# Minibinder variants against a DUF6894 family protein

The target is a DUF6894 family protein from Phyllobacteriaceae.

Target sequence: MPRYFFHIDNGSQAPDPEGTEMSGVDEARAEAISLAGAVLRELDGAFWHQGSPWTMHVTDERNRLLFSLHFGAEVPTGEVTYRPRGGKDD

Starting binder: SINFYNMSESEIEEYLRRVRRRMRGMSEIRARQFLYLLFNSIAGMSKSKSKAAELSRKFDRVQSDPDSTPEDLIEVLKELLRLLGEEQ

In silico complex, binder last:
Amino acid sequence: MPRYFFHIDNGSQAPDPEGTEMSGVDEARAEAISLAGAVLRELDGAFWHQGSPWTMHVTDERNRLLFSLHFGAEVPTGEVTYRPRGGKDD
Amino acid sequence: SINFYNMSESEIEEYLRRVRRRMRGMSEIRARQFLYLLFNSIAGMSKSKSKAAELSRKFDRVQSDPDSTPEDLIEVLKELLRLLGEEQ
């Protein structure tokens, strides 16, 4: 079975030294989401104060980057009104 | 939300109960991966990079020990939370 590695970067790098065998990239995506959700819930928003996003890089055994997940927050530096695109010409 | 820089011992124990609760239903392999990712996410917050790096090496040694359990990894996480609790 292919082996996938789930590396964390949140200002400091934490490589996954062991990896996990899975059937393919679809399972690796599901696992990445599951692990990220669990970790982010237990960080309880603490990364708001780090200045860096929380990032997971998923690689195969050859260190090819398959995908990355990014979770971060941005606070506007001035007054910004959010206007969703949904208006239509009447 | 949790302030990792100011946790008392009782707050650390309450947080660890929360972590254990999330691990319920996980396989041992998934629990260890979850603890590894959580540990290193919190370790990245430490103001003492050398002490956090030493704890990360301890975590890796415990993880690699075939006789270790996920609870042994939680004990290393507890040491990390105490380290952050001493940082102001």

All structures and outcomes here are model predictions, and experiments might show something different.

## 1. Y36→R

In the binder's second helix, Y36 lies along the target loop P15–D16–P17 and hydrogen-bonds to the P15 backbone. With arginine here, the modelled interface improves greatly, and this variant becomes the reference.

R36 forms a salt bridge with target D16 and a hydrogen bond to the backbone of target F6. A long cation that satisfies both an acid and a backbone carbonyl probably suits this site better than an aromatic ring.

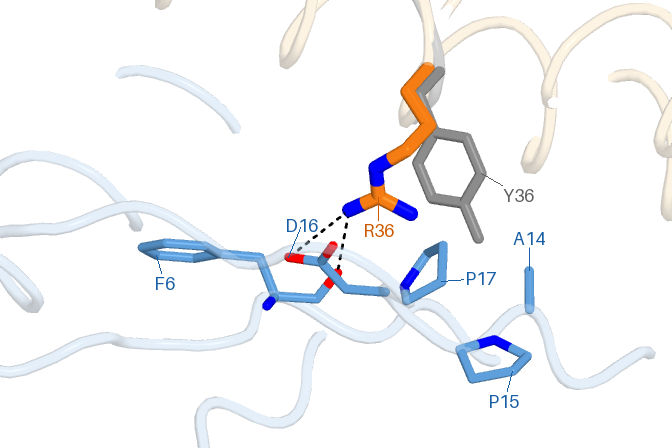
Y36→R near target F6, A14, P15, D16 and P17, with the old side chain gray, the new one orange and target residues blue. Here and below, any dashes link polar atoms that lie close in one sampled model; only those that persist from model to model count as bonds in the text.

## 2. N40→H

One turn along the helix, binder N40 rests against target A14. The histidine variant is a better predicted binder and takes over as the reference.

H40 also touches A14, while binder Q33 gains a hydrogen bond to target T20. The ring may fit the loop more snugly, but the contacts explain little.

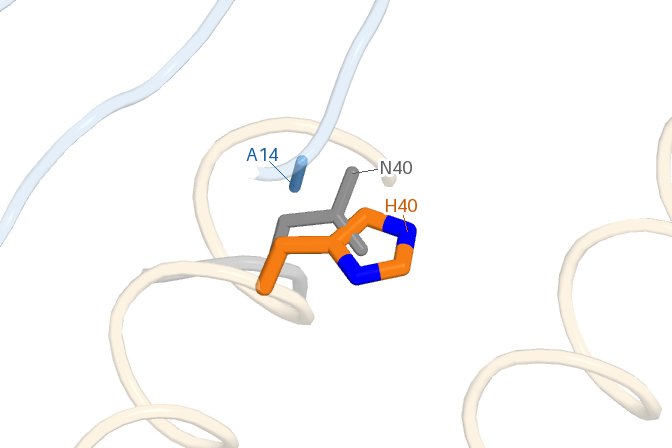
N40→H beside target A14.

## 3. Y15→F, R24→E, I29→T, G85→A

Binder Y15, in the first helix, lies against target E42 and hydrogen-bonds to its backbone. I29 only grazes target T20, and R24 and G85 make no lasting contact. Predicted affinity is essentially unchanged, so the reference stays.

F15 keeps the contact without the hydrogen bond, and binder R18 loses its salt bridge to target D44. Neither bond appears essential.

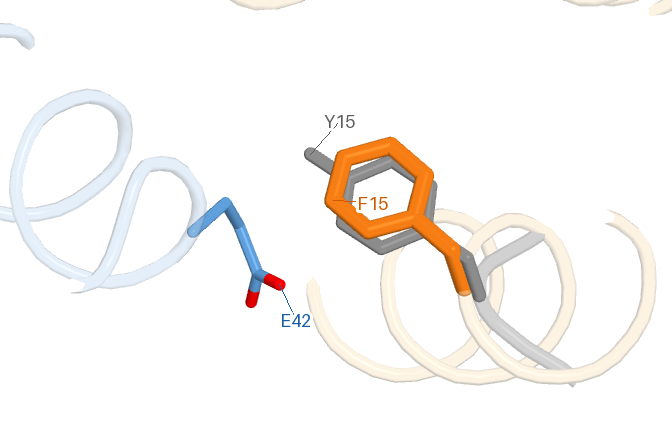
Y15→F beside target E42.

## 4. R18→K, R22→E, Q33→L, L38→G

Binder R18 and R22 both pair with target E42, and R18 also with D44. Q33 hydrogen-bonds to target D16 and T20, while L38 covers target E42 and L43. This set is predicted to impair binding severely and is dropped.

E22 pairs with target R41, but the bridges to the acids vanish, as do the hydrogen bonds at position 33. Glycine removes most of the packing at 38 and may loosen the helix. Any of these could contribute.

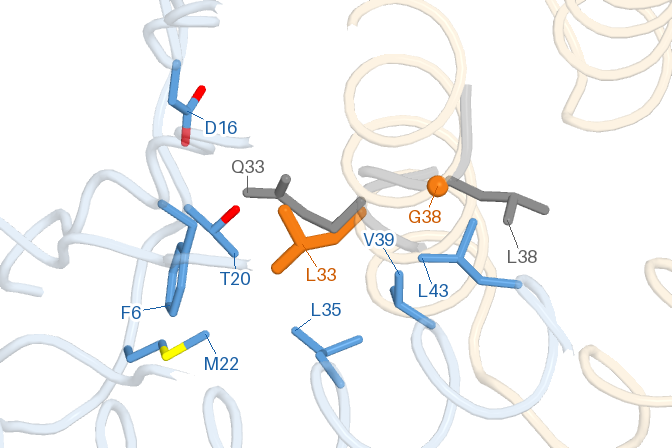
Q33→L and L38→G among target F6, D16, T20, M22, L35, V39 and L43.

## 5. S64→L

S64, in the binder's third helix, just brushes target E18. Leucine leaves the modelled interface about as good as before and is not kept.

L64 reaches target P17 and E18, but extra contact at this peripheral loop seems to be worth little.

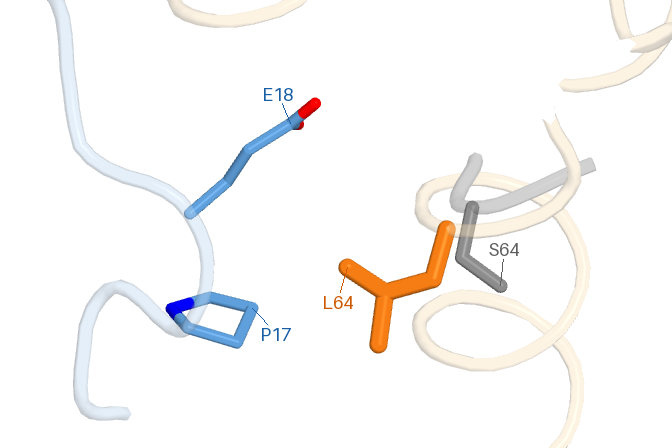
S64→L near target P17 and E18.

## 6. R30→K

Binder R30, early in the second helix, forms a salt bridge with target E31. The model finds the lysine variant about equally likely to bind, and the reference stands.

K30 retains the bridge, touches target L35 and hydrogen-bonds to S34. Either cation apparently serves.

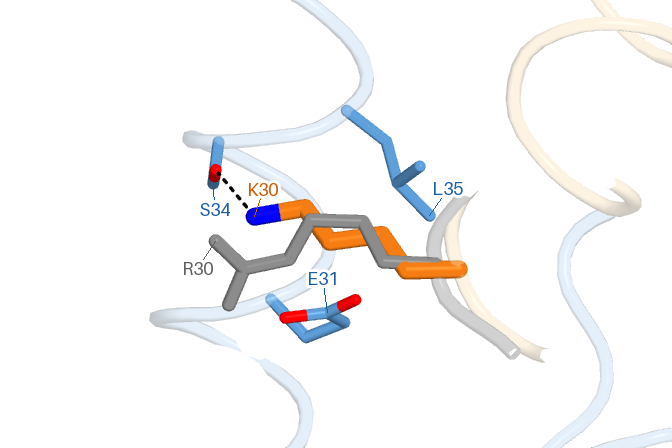
R30→K with target E31, S34 and L35.

## 7. I2→V

In the binder's N-terminal loop, I2 leans on target D44. Shortening it makes no real difference to predicted binding, so isoleucine remains.

V2 makes the same contact, suggesting that the extra carbon does little.

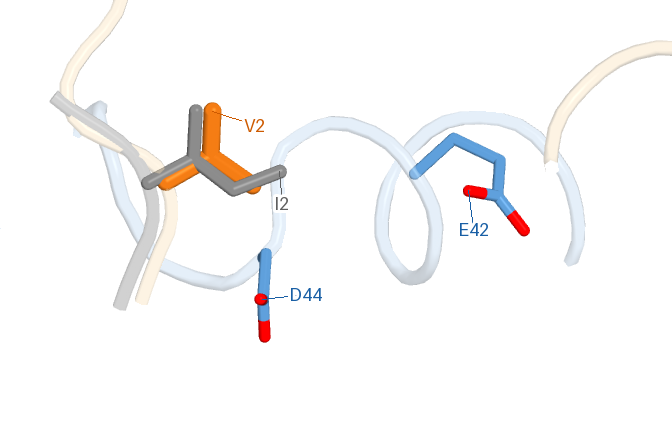
I2→V near target E42 and D44.

## 8. Y15→I, R30→L, L38→F, S41→P

Binder Y15 and L38 both meet target E42, and R30 pairs with target E31. Binder S41 touches target L43 and hydrogen-bonds to N10 and W54. The result is a poorer predicted binder, which is set aside.

I15 loses contact, and L30 cannot form a salt bridge. F38 adds target V39, and P41 meets I8 and W54 without hydrogen bonding. Proline may also strain the helix, though its share of the loss is unknown.

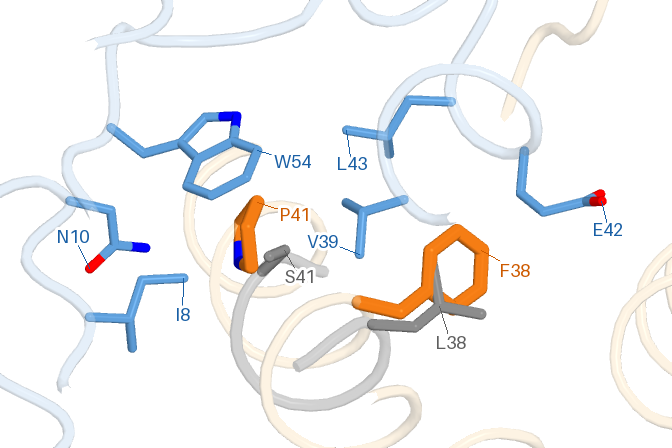
S41→P and L38→F among target I8, N10, V39, E42, L43 and W54.

## 9. S1→T, L37→A, L38→M, S41→D

Binder S1 skims target D44. L37 sits against target I8 and L35, L38 against E42 and L43, and S41 among N10, L43 and W54. Predicted affinity is much lower, and the reference is retained.

A37 no longer reaches L35, whereas M38 keeps leucine's contacts. D41 still hydrogen-bonds to N10 and W54 but places a charge beside nonpolar side chains. Reduced packing and the cost of burying an acid are both plausible causes.

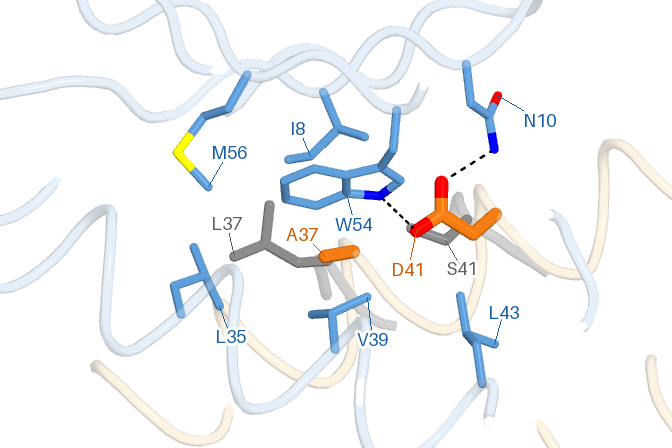
S41→D and L37→A among target I8, N10, L35, V39, L43, W54 and M56.

## 10. Q33→R

Binder Q33 links target D16 and T20 through hydrogen bonds and lies against L35. With arginine alone substituted, the modelled interface deteriorates, so glutamine stays.

R33 keeps the T20 bond and gains contact with target F6 and a salt bridge to E31, but gives up D16. The new contacts seemingly do not make up for glutamine's fit between D16 and T20.

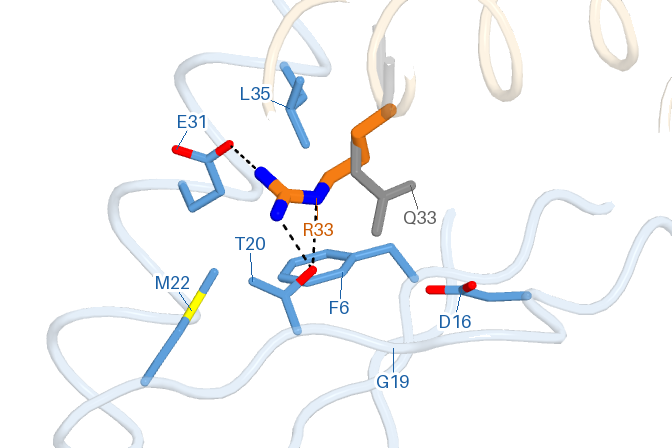
Q33→R among target F6, D16, G19, T20, M22, E31 and L35.

## 11. Q33→I, R36→E, H40→Q, M45→L

Binder Q33 and R36 both engage target D16, with further bonds to T20 and the F6 backbone respectively. H40 touches target A14, and M45 touches A46. By the model, this variant is far less likely to bind, and it is discarded.

Q40 still meets A14, and L45 shifts to target Q50. I33 makes no hydrogen bonds, while E36 faces D16 with a like charge. That repulsion is a likely contributor, though it is not tested alone.

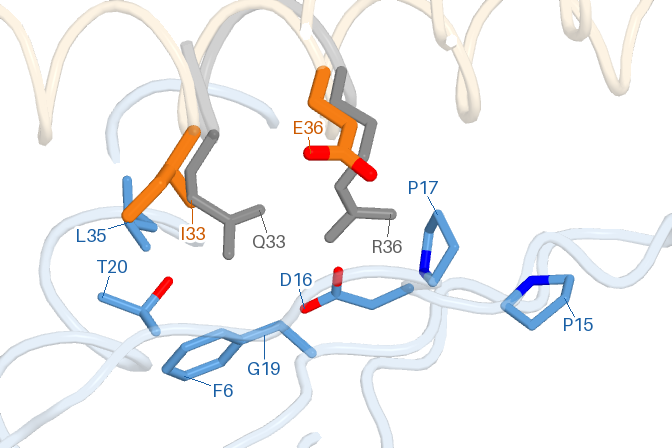
Q33→I and R36→E near target F6, P15, D16, P17, G19, T20 and L35.

## 12. R18→K, R22→H, Q33→N, F34→Y

Binder R18 and R22 form salt bridges with target E42, Q33 bonds to D16 and T20, and F34 covers target A38, V39 and E42. Together the substitutions are predicted to impair binding, and none is kept.

K18 and H22 stay near E42 without forming salt bridges. The shorter N33 holds T20 but misses D16, and Y34 loses E42. Thinner polar contact at both acidic sites may account for the decline.

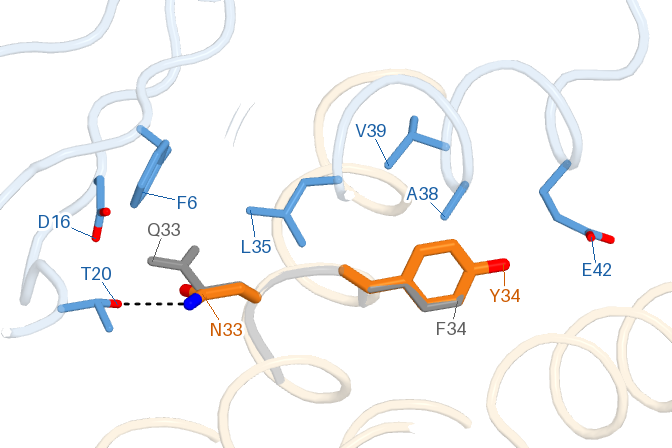
F34→Y and Q33→N near target F6, D16, T20, L35, A38, V39 and E42.

## 13. S1→Y, F34→V, L37→M, S41→N

Binder S1 hardly meets target D44, and F34 spans A38, V39 and E42. L37 contacts target I8 and L35, and S41 bonds to N10 and W54. Predicted affinity holds roughly level, leaving the reference in place.

Y1 finds target G45 and H49, and M37 extends to F6, V39 and M56. However, V34 retains only A38, N41 touches L43 and W54 without hydrogen bonds, and binder R36 loses its bridge to D16. Gains and losses may cancel.

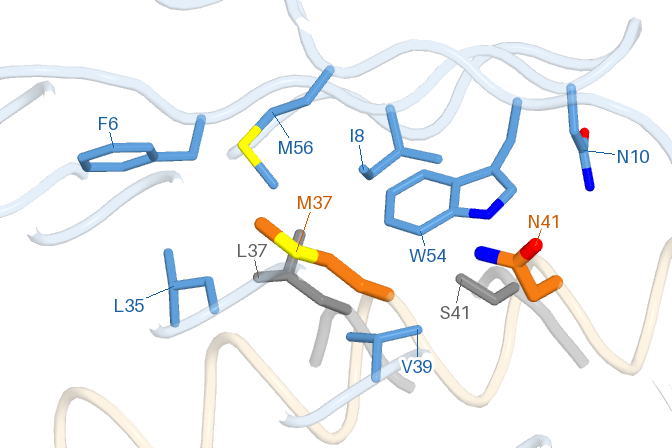
L37→M and S41→N among target F6, I8, N10, L35, V39, W54 and M56.

## 14. N3→H, R30→K, L37→I, S41→V

Binder N3 has no stable partner, and R30 pairs with target E31. L37 meets target I8 and L35, while S41 contacts N10, L43 and W54. This combination is a better predicted binder and becomes the reference.

H3 reaches target H49, I37 adds V39 and W54, and V41 sits against L43 and W54. Binder H40 now makes a backbone hydrogen bond with N10. Since R30→K alone changes little, the gain probably comes from the others, perhaps through better filling of the nonpolar patch.

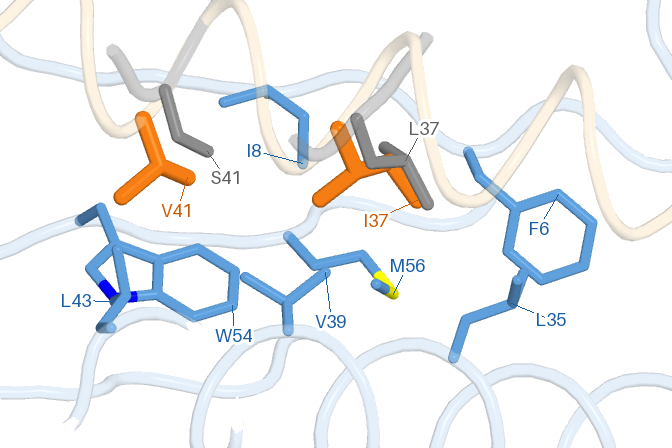
L37→I and S41→V among target F6, I8, L35, V39, L43, W54 and M56.

## 15. F34→L

Binder F34 lies across target A38, V39 and E42. With leucine, the modelled interface neither improves nor deteriorates appreciably, and phenylalanine is retained.

L34 keeps A38 and V39, so an aromatic ring seems unnecessary here.

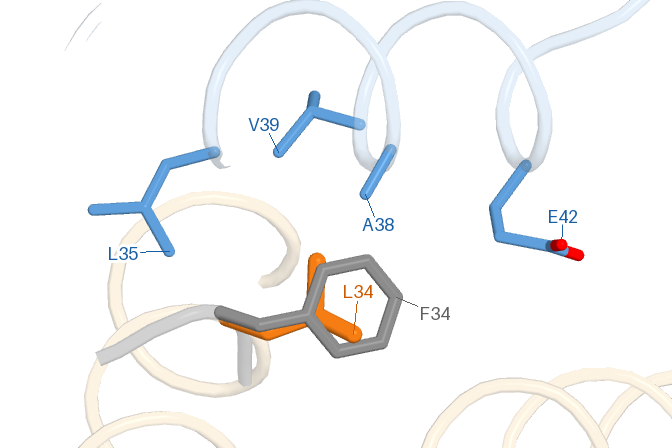
F34→L near target L35, A38, V39 and E42.

## 16. I29→P, R36→M, I37→P, S64→A

Binder I29 and S64 lightly touch target T20 and E18. R36 holds target D16 and the F6 backbone, and I37 contacts I8, L35, V39 and W54. Predicted affinity falls sharply, and the variant is not adopted.

M36 lies along target A14–D16 without arginine's polar bonds. P37 loses L35 and W54, and binder K30 loses its hydrogen bond to S34. The prolines may also distort the main binding helix, so the causes cannot be separated.

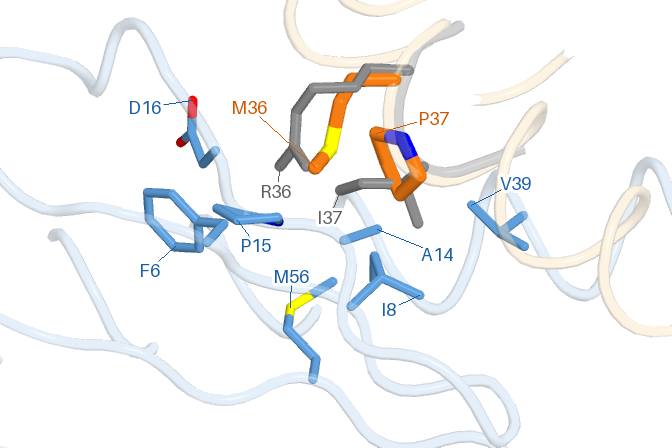
R36→M and I37→P near target F6, I8, A14, P15, D16, V39 and M56.

## The final design

The best design is variant 14, which carries N3→H, R30→K, Y36→R, L37→I, N40→H and S41→V. It is a far better predicted binder than the start, and its interface is modelled with confidence.

Final binder: SIHFYNMSESEIEEYLRRVRRRMRGMSEIKARQFLRILFHVIAGMSKSKSKAAELSRKFDRVQSDPDSTPEDLIEVLKELLRLLGEEQ

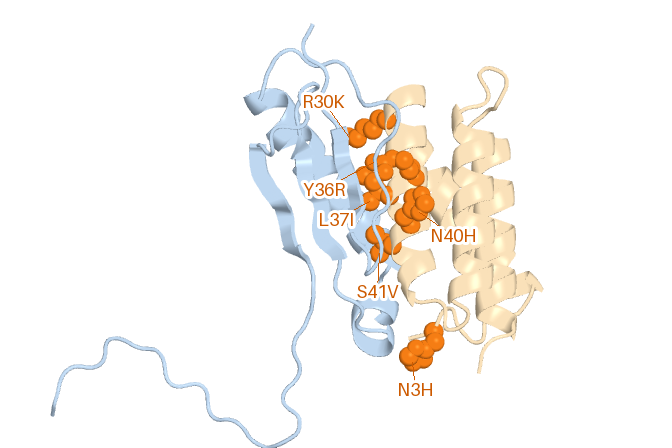
The final complex, with the target pale blue, the binder pale orange and side chains that differ from the start as orange spheres.

## What this target wants

The predictions favor a helix with polar side chains facing the target's D16 loop and nonpolar ones facing I8, L35, V39, L43 and W54. Single substitutions give the clearest evidence: at binder position 36 arginine beats tyrosine, at 40 histidine beats asparagine, and at 33 glutamine beats arginine.

For the nonpolar patch, the models favor phenylalanine or leucine at binder position 34 and, on evidence from combined substitutions, I37, L38 and V41. Around it, they favor either lysine or arginine at 30 for target E31, and probably arginines at 18 and 22 for target E42. Conservative change at position 2 and added bulk at 64 bring no predicted gain.

The predictions argue against acids at 36 or 41, very small side chains at 37 or 38, and prolines within the binding helix, although each is seen only alongside other substitutions.